The binder covered a patch of β-strands and adjoining loops on a BclA C-terminal domain-containing protein from Priestia, a surface where hydrophobic side chains lay among glycines and polar and acidic residues. It was a 76-residue minibinder with three helices. Every complex described here was modeled, and every outcome is a prediction rather than a measurement.

Target sequence: MSSCRKKHCYCCSNCTSNSCYCTTSRPSGSSVLPAFGSLRKESGQVIDVDETKVDYDFVGPSANVTLSIVNDTITINESGVYEISMSLTLGINPTDLARGFLFVNDVPLHFSAVSLTVTSNTLALATVSKTIQLELLANDVIDVRIHKVGDSVIVGSSSLTINRIGQ

Starting binder: MSRSEEERRFIQELMDELVDEFVAENGLTPAEREQVIQLLEQLLQFFPVNRDNAERILRFFLRAFRRELEAARRRR

Computed backbone of the complex, before any changes:
């Protein structure tokens, strides 16, 4: 009595009671396999040159992405929709502007920008963050770079986290 | 002495040297020197230093303090 019974037929909605051969596959693309990773910065970094990469110090737990603290990149192994969280601790001098951007294959994603600006005569410090969702392709390479106007910018504790959320 | 203690000592000696230079260049009092040190120590909690980055980070903050000091002196 191991044939398809109503209580034990869990593989398709088109099952007939007389003979049940389930041919419906679960909706499961490669998107159901975990793909995630993170880079962390726990040291300070002075940025003197525009579009300098944030230098990460540690990798976090990961699956199905390639993390590099030598290149300061995350490489996507499988196409999909990813949730990306960027957190930057920034310090800037008065009348200066700093922005952090995600770059994909050396191209800035302008909507990913986080910004710090100051209008007072004091050094400004803040942690700024943004979470976005983005369709990425296999072999896409992601990094974070700092856009600055004016004097040097300082970057402190920072993280970049990526998590596949769909196909 | 452990490597961690050697690094901490290096950073402390570097900070003392750079602050003493800053104090001399700007004519600061001993009380003002102490305020600079306390502010640096607070900032380094957000921008941790190690042997490789300490000088650049400390000089970044001391340059910012110089700008604030010059602005305050111009208002007089």
């Amino acid at each position: 009595m191991s044939s398809c019974r109503k209580k034990h037929c869990y593989c398709c909605s088109n099952c007939t009671s007389n003979s049940c051969y389930c041919t419906t596959s679960r909706p499961s693309g490669s998107s159901v396999l975990p793909a995630f990773g993170s880079l962390r910065k726990e040291s300070g970094q002075v940025i003197d040159v525009d579009e300098t990469k944030v230098d990460y110090d540690f990798v976090g737990p990961s699956a199905n992405v390639t993390l590099s603290i030598v290149n300061d990149t995350i490489t996507i192994n499988e196409s999909g929709v990813y949730e990306i969280s960027m957190s930057l601790t920034l310090g800037i001098n008065p009348t200066d502007l700093a922005r952090g951007f995600l770059f994909v294959n050396d191209v800035p994603l302008h909507f990913s920008a986080v910004s710090l600006t100051v209008t007072s005569n004091t050094l400004a410090l803040a942690t700024v963050s943004k979470t976005i969702q983005l369709e990425l392709l296999a072999n896409d390479v992601i990094d974070v770079r700092i856009h600055k106007v004016g004097d040097s910018v300082i970057v402190g504790s920072s993280s970049l986290t990526i998590n596949r959320i769909g196909q | 002495m452990s490597r961690s203690e050697e690094e901490r000592r290096f950073i402390q000696e570097l900070m003392d040297e750079l602050v003493d230079e800053f104090v001399a260049e700007n004519g600061l009092t001993p009380a003002e020197r102490e305020q600079v040190i306390q502010l640096l120590e607070q900032l380094l909690q957000f921008f941790p230093v190690n042997r490789d980055n300490a000088e650049r980070i400390l000089r970044f903050f001391l340059r910012a303090f110089r700008r604030e000091l010059e602005a305050a002196r111009r208002r007089r």

At the start, the loop after the binder's second helix set Phe47 against the target's strands and made a backbone hydrogen bond from Pro48 to target Gly44. The third helix laid Ile57, Phe60, Phe61 and Ala64 over the region around target Leu123 and Ile154, while its Arg63 and Arg67 paired with target Asp151. Each round edited the best design so far and was judged against it.

The first round changed leucine 39 to arginine in the second helix, where the leucine had no lasting contact with the target. When this edit was introduced, predicted binding improved, and it was carried forward. The arginine just grazed target Thr122 and Leu123. A long side chain with a polar tip may have suited the rim of the interface, though such light contact explained little.

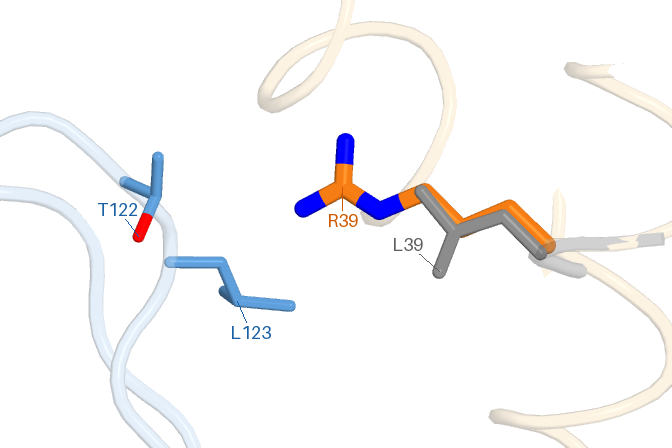
Leucine 39 to arginine beside target Thr122 and Leu123, with the old side chain in gray, the new one in orange and the target's residues in blue. The close-ups each come from a single predicted structure, whose polar contacts are dashed; the description keeps to bonds found in a majority of the models.

The second round combined phenylalanine 60 to isoleucine with arginine 67 to tyrosine, both in the third helix. The phenylalanine had lain against target Val46, Leu123, Ser152, Val153 and Ile154, and the arginine had touched target Asn93 and formed salt bridges with Asp96 and Asp151. My guess from the models was that the pair greatly weakened binding, and it was dropped. The isoleucine reached only target Val46 and Ile154, and the tyrosine merely brushed Pro94, although binder Phe47 picked up target Gly91. Losing either the broad ring or the positive charge could have been responsible.

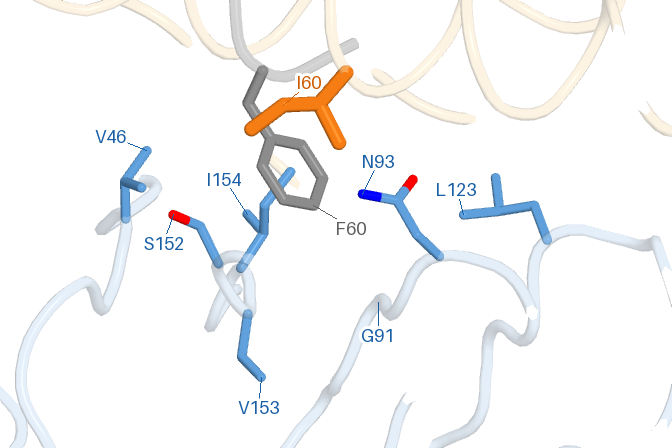
Phenylalanine 60 to isoleucine, with target residues including Val46, Leu123, Ser152, Val153 and Ile154.

Next came threonine 29 to serine, at a loop position that did not engage the target. Given this edit, computed binding stayed about level, so the threonine remained. The serine made no stable contact either, and the missing methyl group presumably mattered little there.

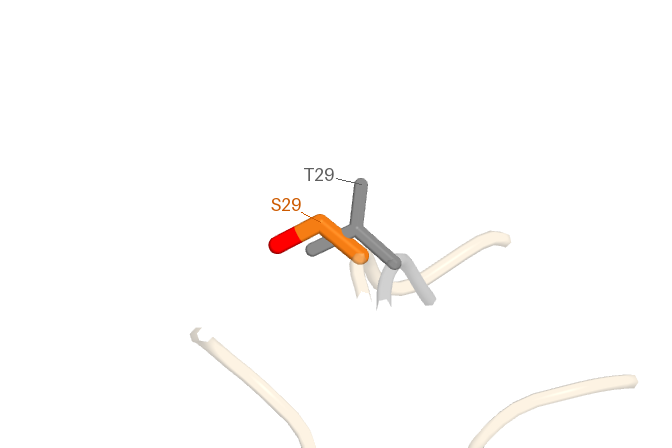
Threonine 29 to serine, with no target residue near enough to draw.

The fourth round changed arginine 67 to lysine, replacing the side chain that rested on target Asn93 and paired with Asp96 and Asp151. The prediction was that binding would improve if lysine took this place, and the edit was kept. The lysine held on to target Asn93 and the Asp151 salt bridge, gave up Asp96 and gained contact with Pro94. Its slimmer tip may have fitted better along that target loop while still supplying a positive charge. Simply tallying salt bridges would have pointed the other way.

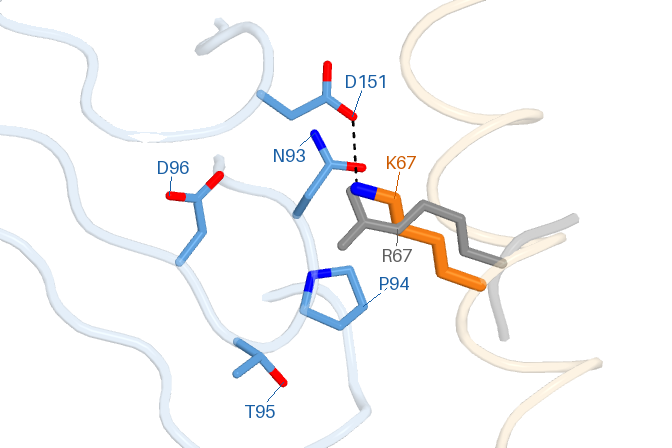
Arginine 67 to lysine, with target Asn93, Pro94, Thr95, Asp96 and Asp151.

The fifth round paired asparagine 53 to histidine with phenylalanine 61 to valine. The asparagine, in the loop before the third helix, had hydrogen-bonded to the backbone of target Gly44, and the phenylalanine had spanned target Leu123 and Ile154. In the computational screen, the pair was predicted to weaken binding severely, and neither edit survived. The binder could no longer be placed reliably, so there were no new contacts to interpret. Histidine may have missed the hydrogen bond, or valine may have been too short to cover the hydrophobic patch.

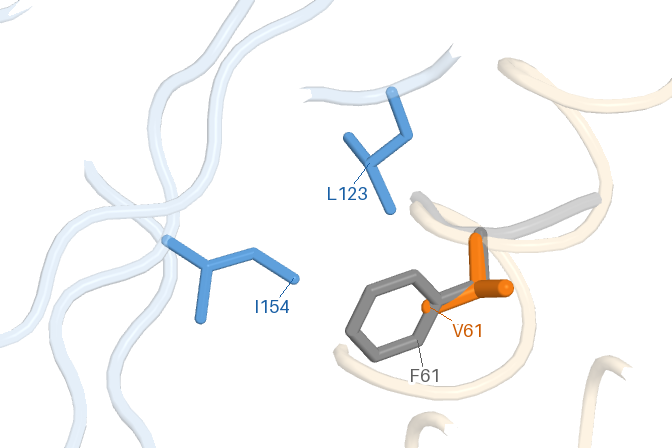
Phenylalanine 61 to valine, with target Leu123 and Ile154.

Alanine 71 to leucine followed, toward the end of the third helix, where the alanine touched target Asn121. This rendered the binder neither clearly stronger nor weaker in predicted binding, and the alanine stayed. The leucine reached target Pro94 as well as Asn121, but binder Leu43 lost contact with target Leu123. The gain and loss may have offset each other.

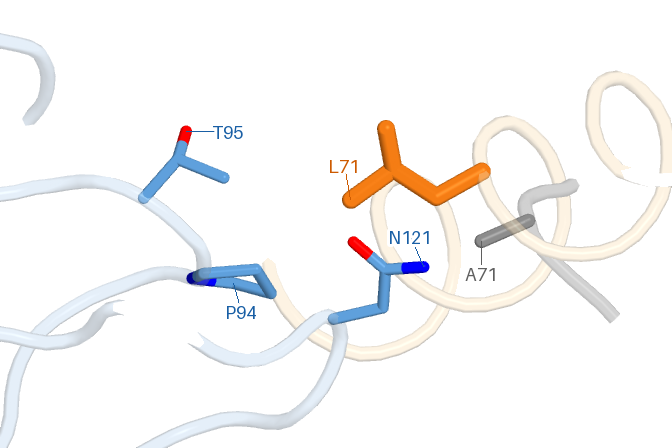
Alanine 71 to leucine, with target Pro94, Thr95 and Asn121.

The seventh round changed glutamate 68 to tyrosine. From the third helix, the glutamate had leaned on target Thr122 and hydrogen-bonded to the backbone of Leu123. When tyrosine was introduced, modeled binding was much weakened, and the edit was discarded. The ring lost both interactions and only skimmed target Asn121. Binder Lys67 also slipped off target Pro94, and new contacts from binder Phe60 to target Leu123 and binder Arg63 to target Asp151 did not compensate. A carboxylate is a good acceptor for a backbone amide, so the glutamate had probably pinned this part of the helix to the target loop.

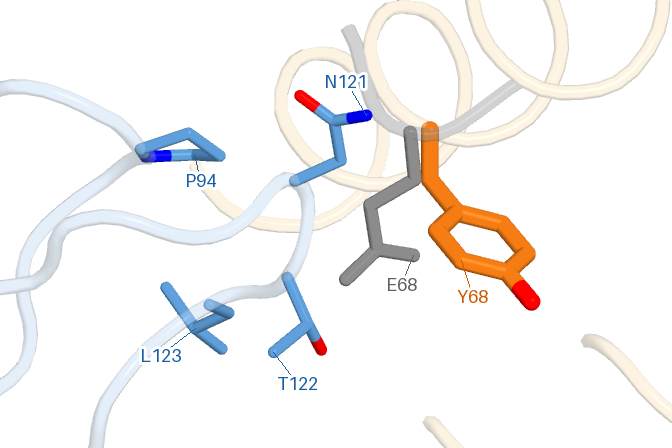
Glutamate 68 to tyrosine, with target Pro94, Asn121, Thr122 and Leu123.

The eighth round brought alanine 31 to glycine in the second helix together with valine 49 to proline in the following loop. Neither old residue was in steady touch with the target. My guess, going by the prediction, was that the pair strengthened binding, and both edits entered the best design so far. The new residues made no steady contact either, so contacts did not explain the gain. Proline restricts the backbone and might have braced the loop bearing binder Phe47 and Pro48, but neither edit was tested alone.

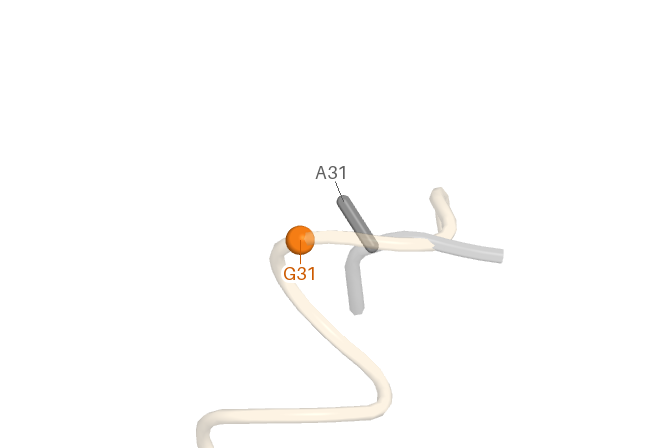
Alanine 31 to glycine, with no target residue within drawing distance.

The ninth round changed phenylalanine 46 to arginine and phenylalanine 47 to tyrosine, where the second helix ran into that loop. Binder Phe46 had rested on target Leu125 and shared a backbone hydrogen bond with Ser157, while binder Phe47 had covered target Thr89, Leu90, Leu125 and Ile154 through Gly156. Given these edits, predicted binding dropped, and both phenylalanines were retained. The arginine made only glancing contacts, losing both the packing and the backbone bond. The tyrosine kept most of the old ring's neighbors and hydrogen-bonded to the backbone of target Leu90. Farther off, target Asn93 traded contact with binder Lys67 for binder Phe60 and Ala64. The losses at position 46 looked the likelier cause, though the tyrosine could not be cleared.

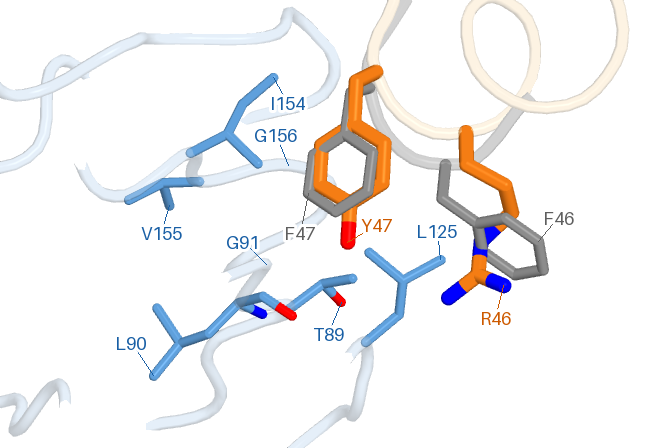
Phenylalanine 46 to arginine and phenylalanine 47 to tyrosine, with target residues including Thr89, Leu90, Leu125, Ile154 and Gly156.

Then came glutamate 32 to glutamine, at a second-helix position with no persistent target contact. If this charge were removed, the models indicated, binding would stay about the same, and the edit was not adopted. The glutamine likewise found no partner on the target.

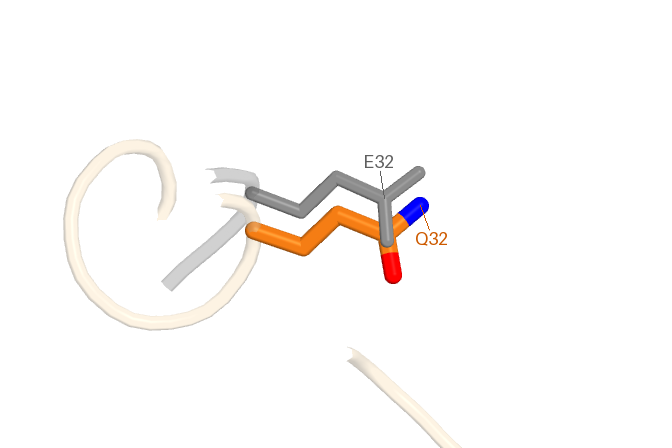
Glutamate 32 to glutamine, with no target residue close enough to show.

The eleventh round tried serine 4 to alanine in the first helix, outside the interface. The screen predicted essentially unchanged binding, so the serine stayed. Alanine generally favors a helix, but it made no target contact here and brought no evident benefit.

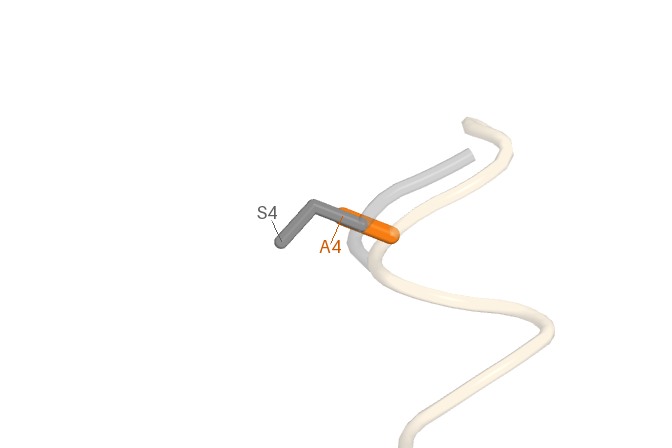
Serine 4 to alanine, too far from the target for any of its residues to appear.

The twelfth round joined phenylalanine 61 to glutamine with arginine 75 to lysine, both in the third helix. The ring had covered target Leu123 and Ile154, whereas the arginine had only brushed target Asn121. The pair rendered the binder far less potent in predicted binding and was set aside. Neither new side chain kept a steady hold on the target. I suspected the loss of hydrophobic cover, since both replacements of binder Phe61 had fared badly, but each had come with a second edit.

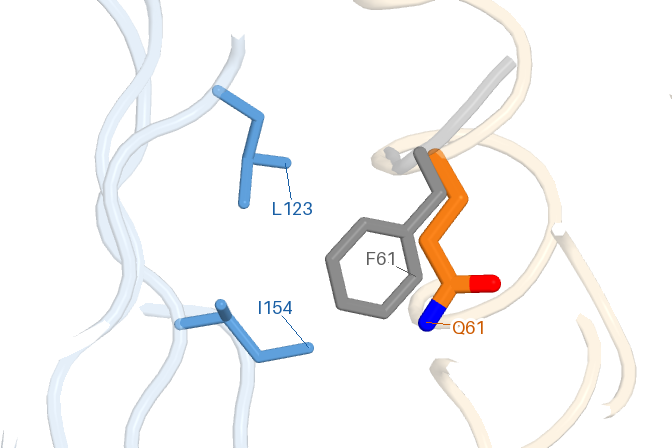
Phenylalanine 61 to glutamine, with target Leu123 and Ile154.

In the same helix, the next round made the edits phenylalanine 60 to methionine and alanine 64 to tyrosine. The phenylalanine had contacted target Val46, Ser152, Val153 and Ile154, and the alanine had sat against target Leu123. When both edits were introduced, computed binding weakened sharply, and neither was kept. The methionine lost target Val153, while the tyrosine touched target Asn93, Leu123 and Asp151 and hydrogen-bonded to the backbone of Ser152. Meanwhile binder Lys67 lost its packing against target Asn93 and Pro94, and binder Glu68 came away from target Thr122. The bulky tyrosine may have won its contacts by displacing its neighbors, although losing the ring at position 60 could also account for the result.

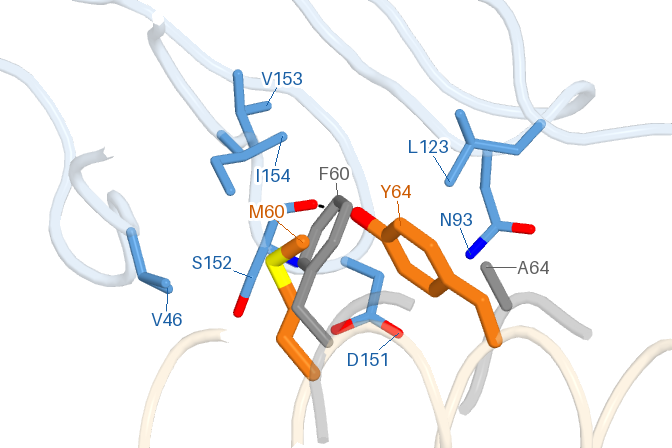
Phenylalanine 60 to methionine and alanine 64 to tyrosine, with target Val46, Asn93, Leu123 and Asp151 through Ile154.

The fourteenth round changed lysine 67 to leucine. The lysine had lain along target Asn93 and Pro94 and formed a salt bridge with Asp151. My reading of the prediction was that leucine weakened binding, so the lysine remained. The leucine still touched target Asn93 and Pro94, and binder Phe60 gained contact with that asparagine, but the salt bridge was gone. With the packing preserved, this suggested that the charge itself contributed.

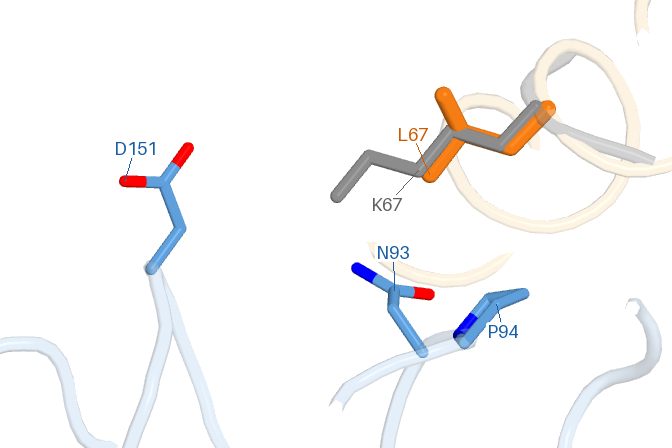
Lysine 67 to leucine, with target Asn93, Pro94 and Asp151.

Glutamate 17 to arginine then reversed a charge on the first helix, at a position without a steady target partner. Given this edit, expected binding held roughly level, and the glutamate was left in place. The arginine also stayed out of the interface, which probably explained the indifference.

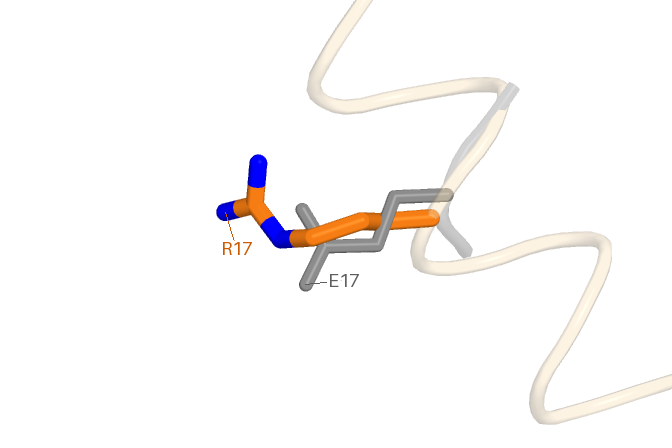
Glutamate 17 to arginine, with no target residue near enough to include.

The sixteenth round changed arginine 63 to lysine in the third helix. In the best design so far, that arginine only grazed target Ser152. If lysine were put there, binding was predicted to stay about the same, and the edit was not carried forward. The lysine did settle against target Asp151 and form a salt bridge. Because binder Lys67 already paired with that aspartate, a second positive partner may have added little.

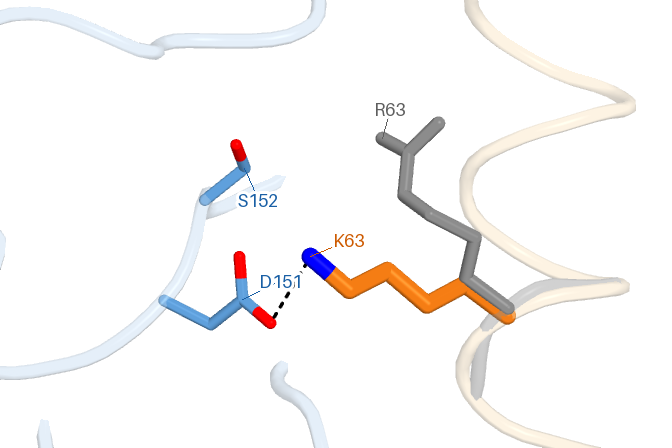
Arginine 63 to lysine, with target Asp151 and Ser152.

The seventeenth round changed aspartate 52 to glycine, in the loop before the third helix, where the aspartate had no stable target contact. In the screen this was predicted to leave binding essentially unchanged, and the aspartate stayed. The glycine gained no contact, and the loop apparently tolerated the added flexibility.

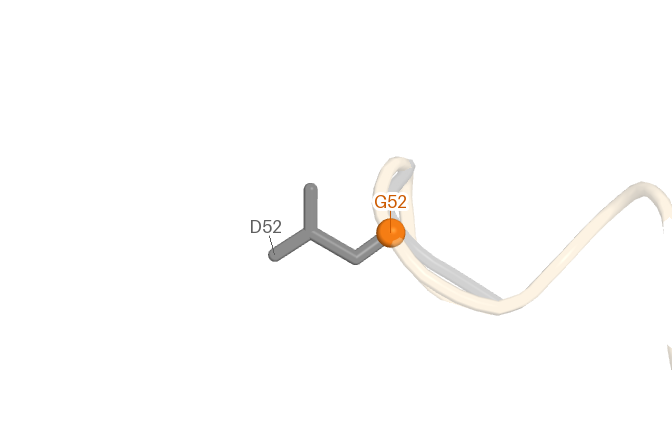
Aspartate 52 to glycine, with no target residue in drawing range.

The best design overall was the one from the eighth round, carrying alanine 31 to glycine, leucine 39 to arginine, valine 49 to proline and arginine 67 to lysine. It was predicted to bind far better than the starting design, and its interface was modeled with confidence.

Final binder: MSRSEEERRFIQELMDELVDEFVAENGLTPGEREQVIQRLEQLLQFFPPNRDNAERILRFFLRAFRKELEAARRRR

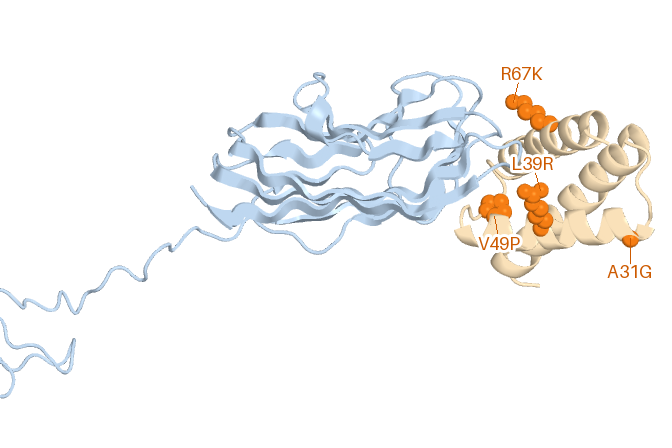
The whole final complex, with the target in pale blue, the binder in pale orange and the side chains that differ from the start as orange spheres.

Taken together, the predictions favored a hydrophobic center with phenylalanines at binder positions 46, 47, 60 and 61, covering target Leu123, Leu125 and the strand around Ile154, with a small alanine at binder position 64. That evidence came from paired edits, so the individual shares remained uncertain. Around this center, binder Pro48 and Asn53 hydrogen-bonded to the backbone of target Gly44, binder Ile57 added hydrophobic cover, and binder Arg56 paired with target Asp48. Single edits supported glutamate at binder position 68, bonded to the backbone of target Leu123, and lysine over arginine or leucine at binder position 67, where it combined packing with a salt bridge to target Asp151.

Beyond the main contacts, the predictions preferred binder Arg39 and the combination of Gly31 with Pro49, for reasons that stayed unclear, and were indifferent to the other remote edits. They disfavored designs that gave up the central rings, put tyrosine at binder position 64 or 68, or removed the charge at 67, even when those designs gained new contacts along the way.